The target is a secreted protein, possibly a single domain of it: MRSTIVPVALGTACVAAMTLGTGPAAAAAPTTAPPRGSGWEPAPSAPWDVAAGERCAFAIHGEPIVDEVVRRELPPPAEGVTRSAYKGDLVVRVTNKETGAHYDADVSGSAVVDVHASGAQFWRVVGPVLVGVGDGNLARGMYVVDGVYTIGISPTGSKTVTGPLVTTDSVCDRIA

Starting nanobody, numbered sequentially along the chain: EVQLVESGGGLVQAGGSLRLSCVASGIDLEYNMVAWYRQPPGNERDWVATILEDRRTYADSVKGRFTVSRDNAKNTLYLQMNSLEPEDTATYYCWDFDDEIWGQGTLVTVSS

Co-folded model of the target and the binder:
Amino acid sequence: MRSTIVPVALGTACVAAMTLGTGPAAAAAPTTAPPRGSGWEPAPSAPWDVAAGERCAFAIHGEPIVDEVVRRELPPPAEGVTRSAYKGDLVVRVTNKETGAHYDADVSGSAVVDVHASGAQFWRVVGPVLVGVGDGNLARGMYVVDGVYTIGISPTGSKTVTGPLVTTDSVCDRIA
Amino acid sequence: EVQLVESGGGLVQAGGSLRLSCVASGIDLEYNMVAWYRQPPGNERDWVATILEDRRTYADSVKGRFTVSRDNAKNTLYLQMNSLEPEDTATYYCWDFDDEIWGQGTLVTVSS
Repeated sequence: MRSTIVPVALGTACVAAMTLGTGPAAAAAPTTAPPRGSGWEPAPSAPWDVAAGERCAFAIHGEPIVDEVVRRELPPPAEGVTRSAYKGDLVVRVTNKETGAHYDADVSGSAVVDVHASGAQFWRVVGPVLVGVGDGNLARGMYVVDGVYTIGISPTGSKTVTGPLVTTDSVCDRIA
Repeated sequence: EVQLVESGGGLVQAGGSLRLSCVASGIDLEYNMVAWYRQPPGNERDWVATILEDRRTYADSVKGRFTVSRDNAKNTLYLQMNSLEPEDTATYYCWDFDDEIWGQGTLVTVSS
């Protein structure tokens, strides 16, 4: 039994690379988190890789090619919950690693995100974001989700997208 | 306990203006995603406008005529409605996405 399973519940920012179990905490996370209630600070997204079958039928690479994302920490709504706001221009190049086909996804949505100690997350989103779905109310895939919506993420990484205005655009289909 | 209370509805002639208010208690509107919906007589509730942080989004039917805003000191959401038309007649509700709670509504009637 292999025990190197990457936790699916690591809090990945929806703005960048909502993929199976990979979080920005170990690599690109800001080492100087802004003081609570302070101004906006840069929050660059890390590039990422996803194996064939995990989202698309083929392996994919995500590379931020425009990244002006900023974050600020907000007053926590409860003990054991962190709340952050995200905004700014983000374009992620998603590449089919088997063919070199790519799509430059404008995912410059704004969000307020709660991360619970359990690993559960709740995202309030306006505009487009990149959402990788392994399990949830969308089929397995990589999507640009746009509109006015929320994303619930269970501790195991299952994603539920709900809202009065929701469009989805399959990145896997575009780069197949 | 979260409560949302709408006010400011009434009878107005087409082309007129109204400002609706939604006073919140038990939550802090500044960081929540909050919206206006409306329910025309005999119809389903329709989304009208949403505010999240400094981002405001509108249904196509109201763009350019309606403006959503928030006063954080008063914990109050506003909907400024201009160039009103008879098809804007509805009960208007505010909605909080975090708590999934509605207010009681305020009726707007636009006469031709």

All structures and outcomes here are predictions from a model, and none has been checked by experiment.

## Candidate 1: R55K and F97Y

Binder R55, in CDR2, hydrogen-bonds to target S110 and rests on V126, while binder F97, in CDR3, lies against target T150 and P164. Do conservative substitutions help here?

Prediction: Computed binding goes down, and the starting design remains the incumbent. Y97 keeps the same partners, but K55 lacks the S110 bond, and binder D98 loses a salt bridge to target R83. These polar losses may explain the decline.

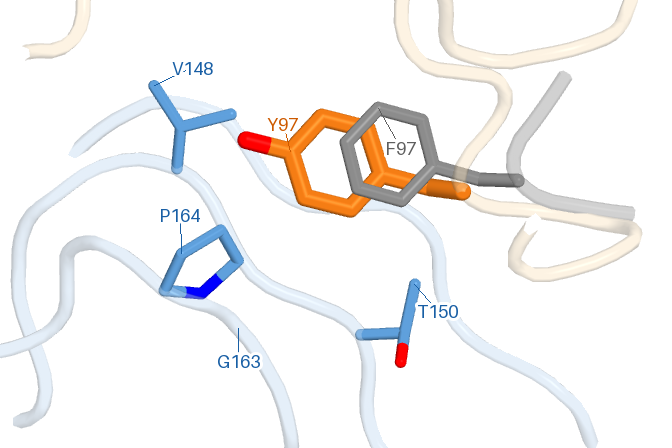
F97Y near target T150 and P164, with the old side chain gray, the new one orange and target residues blue. The close-ups each come from a single predicted structure, whose polar contacts are dashed; a bond that most other predictions lack is treated as absent in the text.

## Candidate 2: T57A and D98H

Binder T57 (CDR2) touches target V148. Binder D98 (CDR3) forms salt bridges with target R83 and R124 but sits near the acidic D114. What happens when T57 shrinks and D98 loses its charge?

Prediction: This candidate ranks better and becomes the incumbent. A57 only grazes the target, while H98 hydrogen-bonds to R83 and lies against target V112 and R124. Relief of repulsion from D114 is a plausible reason, though either substitution could contribute.

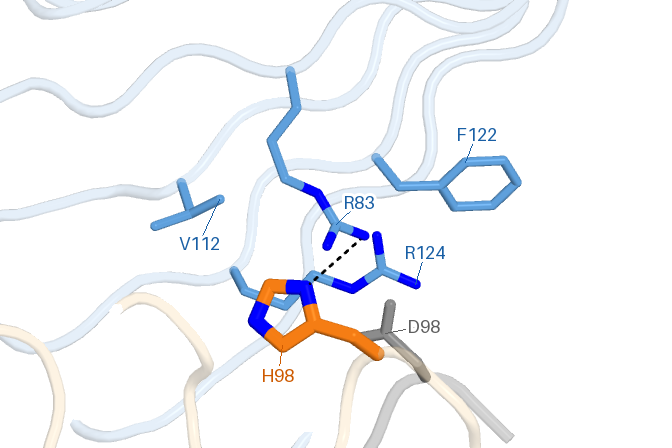
D98H among target R83, V112 and R124.

## Candidate 3: Y31I and H98W

Binder Y31 (CDR1) now hydrogen-bonds to target R72 and leans on L74, and H98 meets target R83, V112 and R124. Would more hydrophobic side chains suit these sites?

Prediction: Predicted affinity decreases sharply, so neither substitution is kept. I31 retains only L74, and W98 reaches target D114 but forms no hydrogen bond to R83. Losing the bonds to the arginines probably outweighs the added surface.

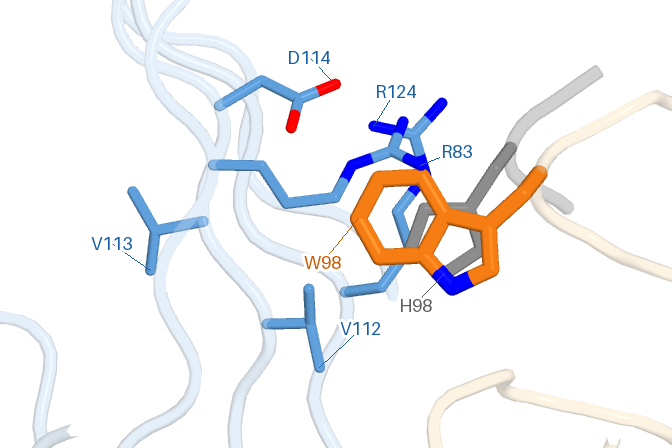
H98W beside target R83, V112, D114 and R124.

## Candidate 4: E53D and F97N

Binder E53 (CDR2) rests against target W40, and binder F97 against target P164. How do a shorter acid and a small amide compare?

Prediction: Computed binding is essentially unchanged, and the incumbent stays. D53 forms a salt bridge with target K87, and N97 hydrogen-bonds to target R124. The new polar contacts may simply offset the lost packing.

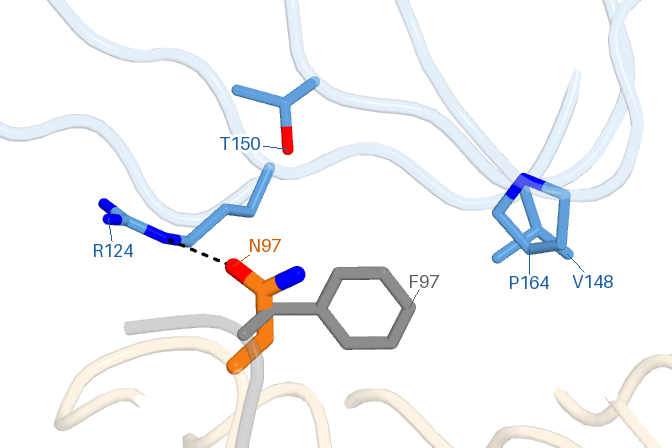
F97N with target R124, T150 and P164.

## Candidate 5: E53L and R55K

Binder E53 touches target W40. Binder R55 lies on target V126 and hydrogen-bonds to S110 and the S108 backbone. What do leucine and lysine make of these positions?

Prediction: Predicted affinity increases, and both substitutions join the incumbent. L53 settles against target A85 and S110, K55 preserves the arginine's hydrogen bonds, and binder D54 gains one to S110. Since R55K was also in a candidate that ranked worse, leucine's nonpolar fit beside A85 is the likelier cause, but it is not tested alone.

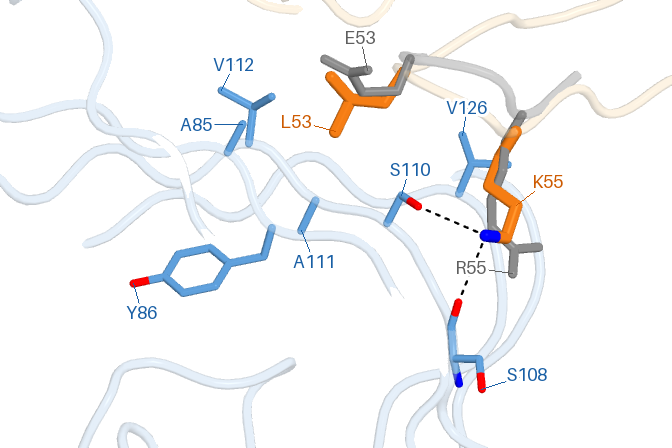
E53L and R55K near target A85, S108, S110 and V126.

## Candidate 6: D28T and H98F

Binder D28 (CDR1) has no lasting contact with the target, while H98 sits against target R83 and R124. Does removing the acid and making the ring nonpolar matter?

Prediction: The candidate ranks about level and is not adopted. T28 stays uninvolved. F98 adds target V112, but binder L52 loses that contact and binder M33 slips from target V126 and V148, perhaps cancelling any gain.

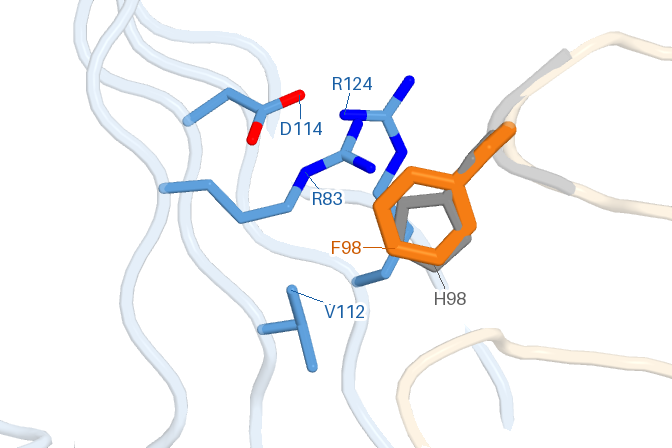
H98F next to target R83, V112 and R124.

## Candidate 7: L53M and H98W

Binder L53 contacts target A85 and S110, and binder H98 contacts target R83 and R124. What follows from giving each a longer reach?

Prediction: This is expected to be a weaker binder and is set aside. M53 adds target W40, and W98 adds target V112 and D114. However, binder L52 loses V112 and binder K55 its S110 bond, suggesting that the substitutions displace useful neighbors.

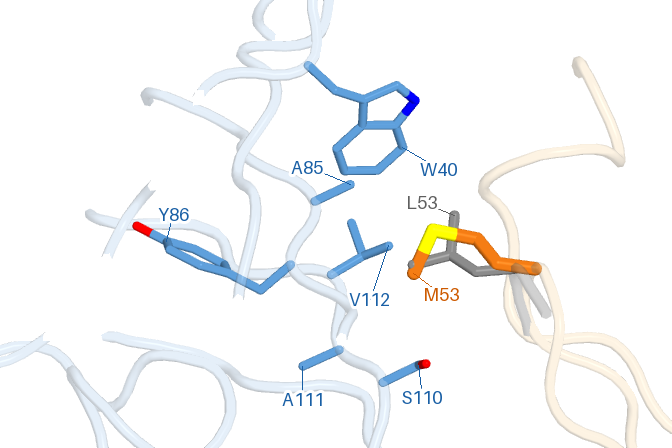
L53M with target W40, A85 and S110.

## Candidate 8: N32F and D54E

Binder N32 (CDR1) just brushes target R83. Binder D54 (CDR2) lies against target K87 and hydrogen-bonds to S110. Is there room for a ring and a longer acid?

Prediction: Predicted affinity holds steady, as does the incumbent. F32 remains marginal and E54 repeats the aspartate's contacts, which may be why little changes, even though binder K55 loses its S110 bond.

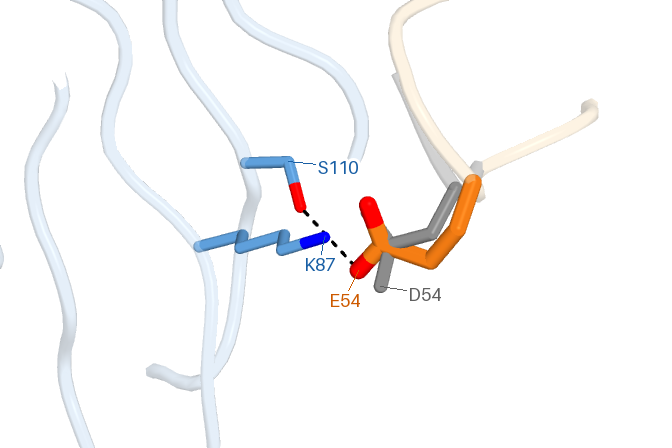
D54E beside target K87 and S110.

## Candidate 9: Y31G and A57V

Binder Y31 engages target R72 and L74, whereas binder A57 scarcely reaches target V126 and V148. How does removing bulk at one site and adding it at the other turn out?

Prediction: It ranks worse and is dropped. V57 meets V148, and binder E30 gains a salt bridge to R72, but G31 hardly contacts anything. The gains apparently cannot replace the tyrosine's ring and hydrogen bond, and glycine may also loosen the loop.

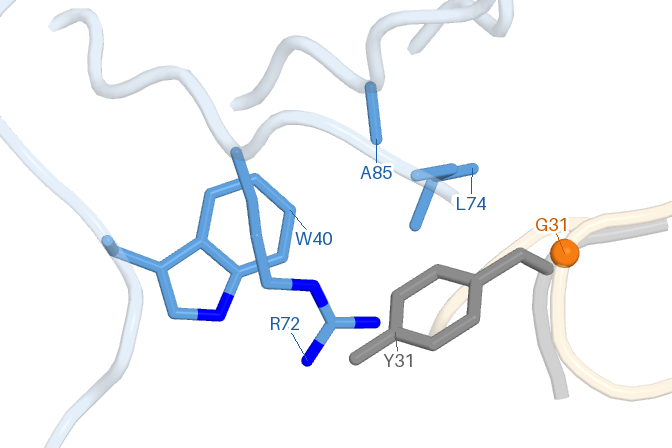
Y31G near target R72 and L74.

## Candidate 10: L53Y and F97I

Binder L53 sits on target A85 and S110, and binder F97 on target P164. What if the aliphatic residue turns aromatic, and the aromatic one aliphatic?

Prediction: Computed binding goes down, leaving the incumbent in place. Y53 adds target W40 and K87, while I97 leaves P164 for target R124. Binder L52 loses target V112 and V125, so disturbed hydrophobic packing is a possible cause.

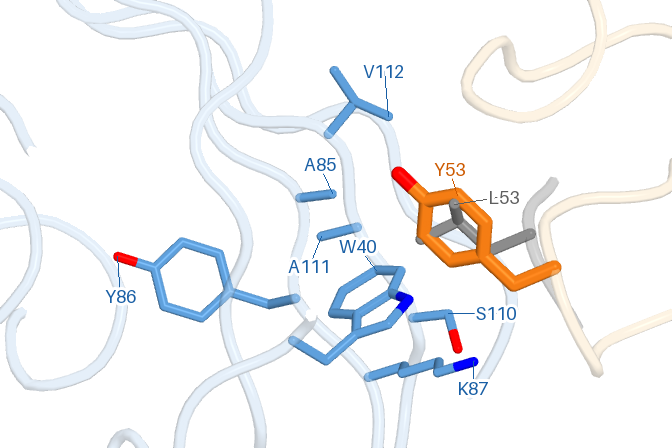
L53Y among target W40, A85, K87 and S110.

## Candidate 11: K55T and F97L

Binder K55 hydrogen-bonds to target S110 and the S108 backbone and touches V126, while binder F97 covers target P164. Can smaller residues do these jobs?

Prediction: Predicted affinity decreases, and neither is carried forward. T55 keeps S110 and V126 but seems too short for S108, and L97 moves to target R124. Binder D54 also loses its contacts with target K87 and S110, which may add to the cost.

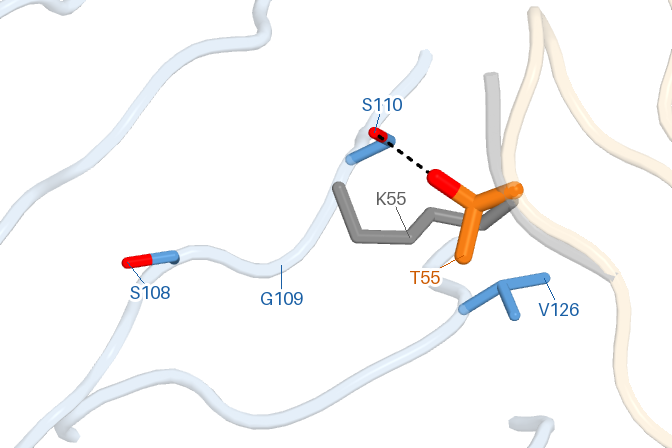
K55T with target S108, S110 and V126.

## Candidate 12: D54Y and H98W

Binder D54 touches target K87 and hydrogen-bonds to S110, and binder H98 lies along target R83 and R124. How do large aromatics fare at both?

Prediction: The candidate ranks far worse and is discarded. Y54 keeps K87, but neither it nor binder K55 bonds to S110. W98 again reaches target D114, while binder L52 loses target V112. Broken hydrogen bonds and crowding could both contribute.

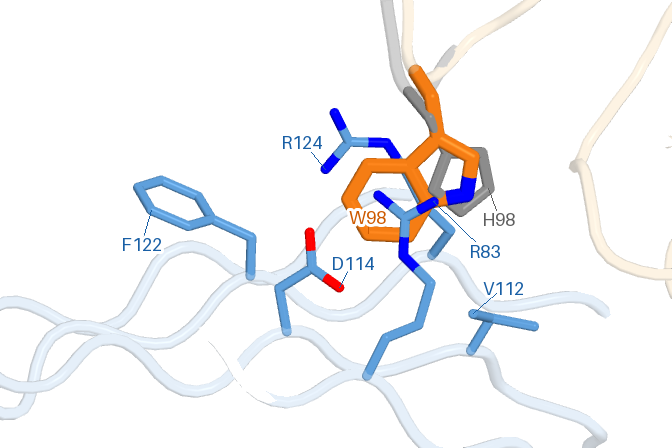
H98W amid target R83, V112, D114 and R124.

## Candidate 13: T50S and L52Y

In CDR2, binder T50 touches target V148, and binder L52 nestles against target strand residues A111, V112, V125 and V126. What comes of trimming one and enlarging the other?

Prediction: A much weaker binder is expected, so the incumbent stands. S50 keeps V148, and Y52 keeps the leucine's partners while hydrogen-bonding to the backbone of target V112 and R124. Binder H98 loses target R83, but the contacts do not explain so large a drop.

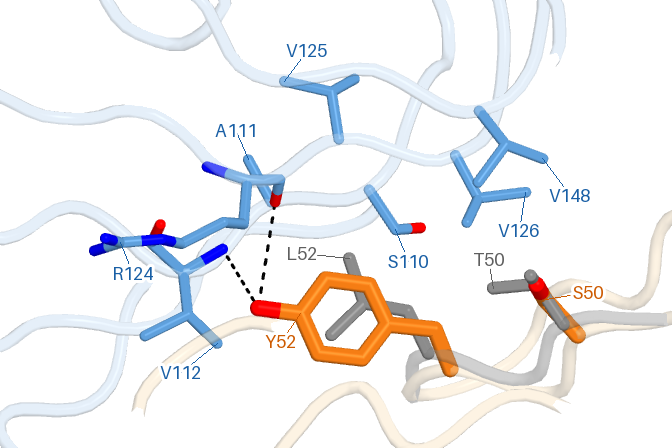
L52Y and T50S against target V112, R124, V126 and V148.

## Candidate 14: Y31L and T50M

Binder Y31 hydrogen-bonds to target R72 and contacts L74, and binder T50 meets target V148. Do nonpolar side chains serve as well as these hydroxyl-bearing ones?

Prediction: Computed binding goes down steeply, and both are rejected. L31 holds only L74, while M50 still touches V148. The loss of R72 probably matters, and so may the separation of binder M33 from target V126 and of binder L52 from target V112.

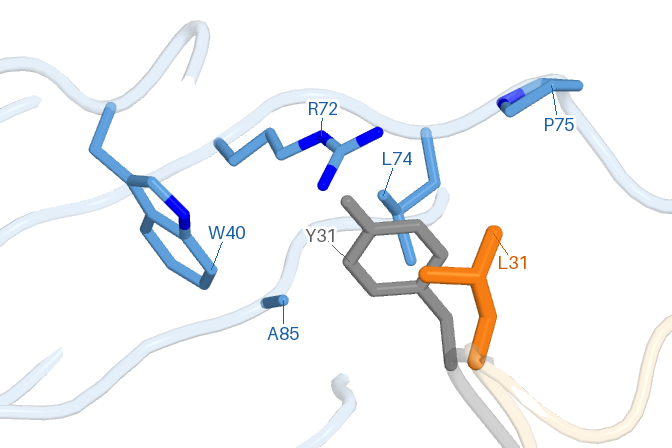
Y31L beside target R72 and L74.

## Candidate 15: Y31N and L52Y

Binder Y31 both lies against and hydrogen-bonds to target R72, and binder L52 covers target A111, V112, V125 and V126. What happens when both replacements can form hydrogen bonds?

Prediction: This pair ranks worse and is not retained. N31 preserves the R72 bond without packing against it, and Y52 bonds to the V112 backbone but loses V125. Binder M33 also leaves V125 and V126, suggesting that hydrogen bonds do not make up for lost packing here.

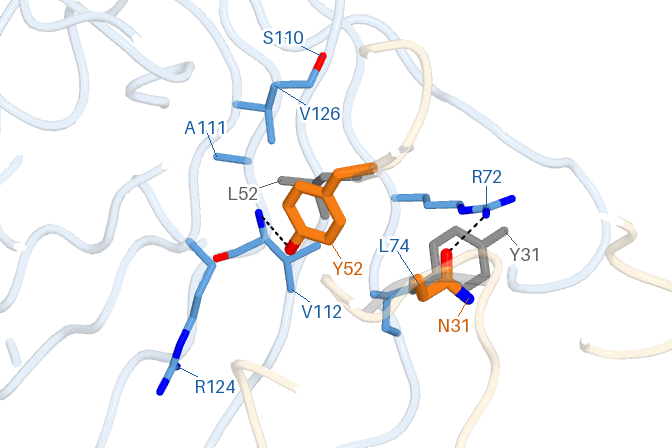
Y31N and L52Y with target R72, L74, V112 and V126.

## Candidate 16: D54N and H98M

Binder D54 contacts target K87 and S110, and binder H98 contacts target R83 and R124. Are the charge and the ring needed?

Prediction: Predicted affinity is about the same, and the incumbent continues. N54 loses K87 but keeps the S110 hydrogen bond, while M98 retains both arginines and adds target V112. Neither the charge nor the ring appears essential.

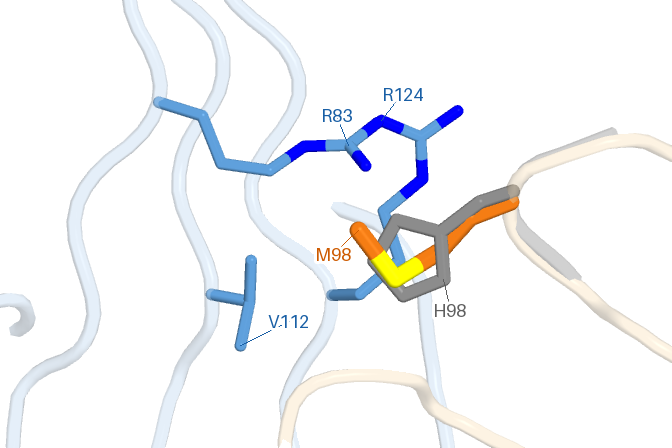
H98M near target R83, V112 and R124.

## Candidate 17: Y31K and L53P

Binder Y31 rests on target R72 and L74, and binder L53 on target A85 and S110. How does the interface respond to lysine and proline?

Prediction: The candidate ranks far worse and is not kept. The model cannot place it reliably, so its contacts are unknown. Lysine might repel R72, and proline might distort CDR2.

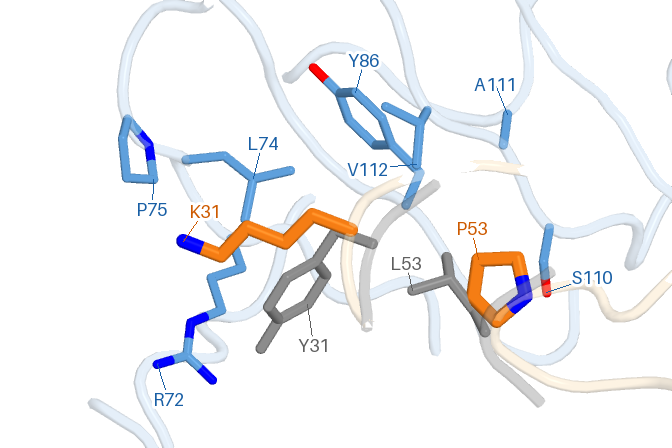
Y31K and L53P laid onto the incumbent's pose, near target R72, L74, S110 and V112.

## What this target wants from a binder

The best design overall is candidate 5, carrying E53L, R55K, T57A and D98H: EVQLVESGGGLVQAGGSLRLSCVASGIDLEYNMVAWYRQPPGNERDWVATILLDKRAYADSVKGRFTVSRDNAKNTLYLQMNSLEPEDTATYYCWDFHDEIWGQGTLVTVSS

It ranks far better than the starting nanobody, and its interface is predicted with confidence.

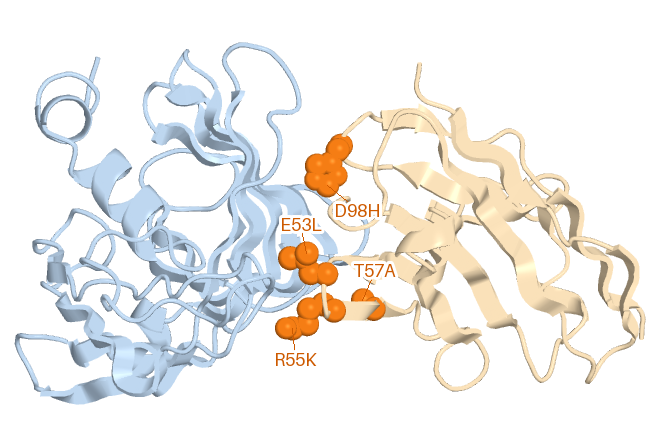
The final complex, with the target pale blue, the binder pale orange and side chains that differ from the start as orange spheres.

Substitutions always come in pairs here, so preferences at single positions are inferences. The predictions favor hydrophobic cover over the target's strands, with binder L52 on target A111, V112, V125 and V126, and binder M33 alongside. Binder T50 and framework W47 meet target V148, and W47 and binder F97 meet target P164. M33 and W47 are never varied.

Around this core, they favor tyrosine at binder position 31, offering target R72 both a ring and a hydrogen bond, and leucine at 53. Positions 54 and 55 do best with polar side chains that can bond to target S110 and, from 55, reach the S108 backbone. Alanine suffices at 57, and position 98 suits an uncharged, moderately sized residue such as histidine, phenylalanine or methionine.

The predictions argue against replacing Y31, placing tyrosine at 52, 53 or 54, or placing tryptophan at 98, and both candidates that alter T50 rank far worse. Extra contacts from a larger side chain often come with lost contacts elsewhere and no gain in computed binding.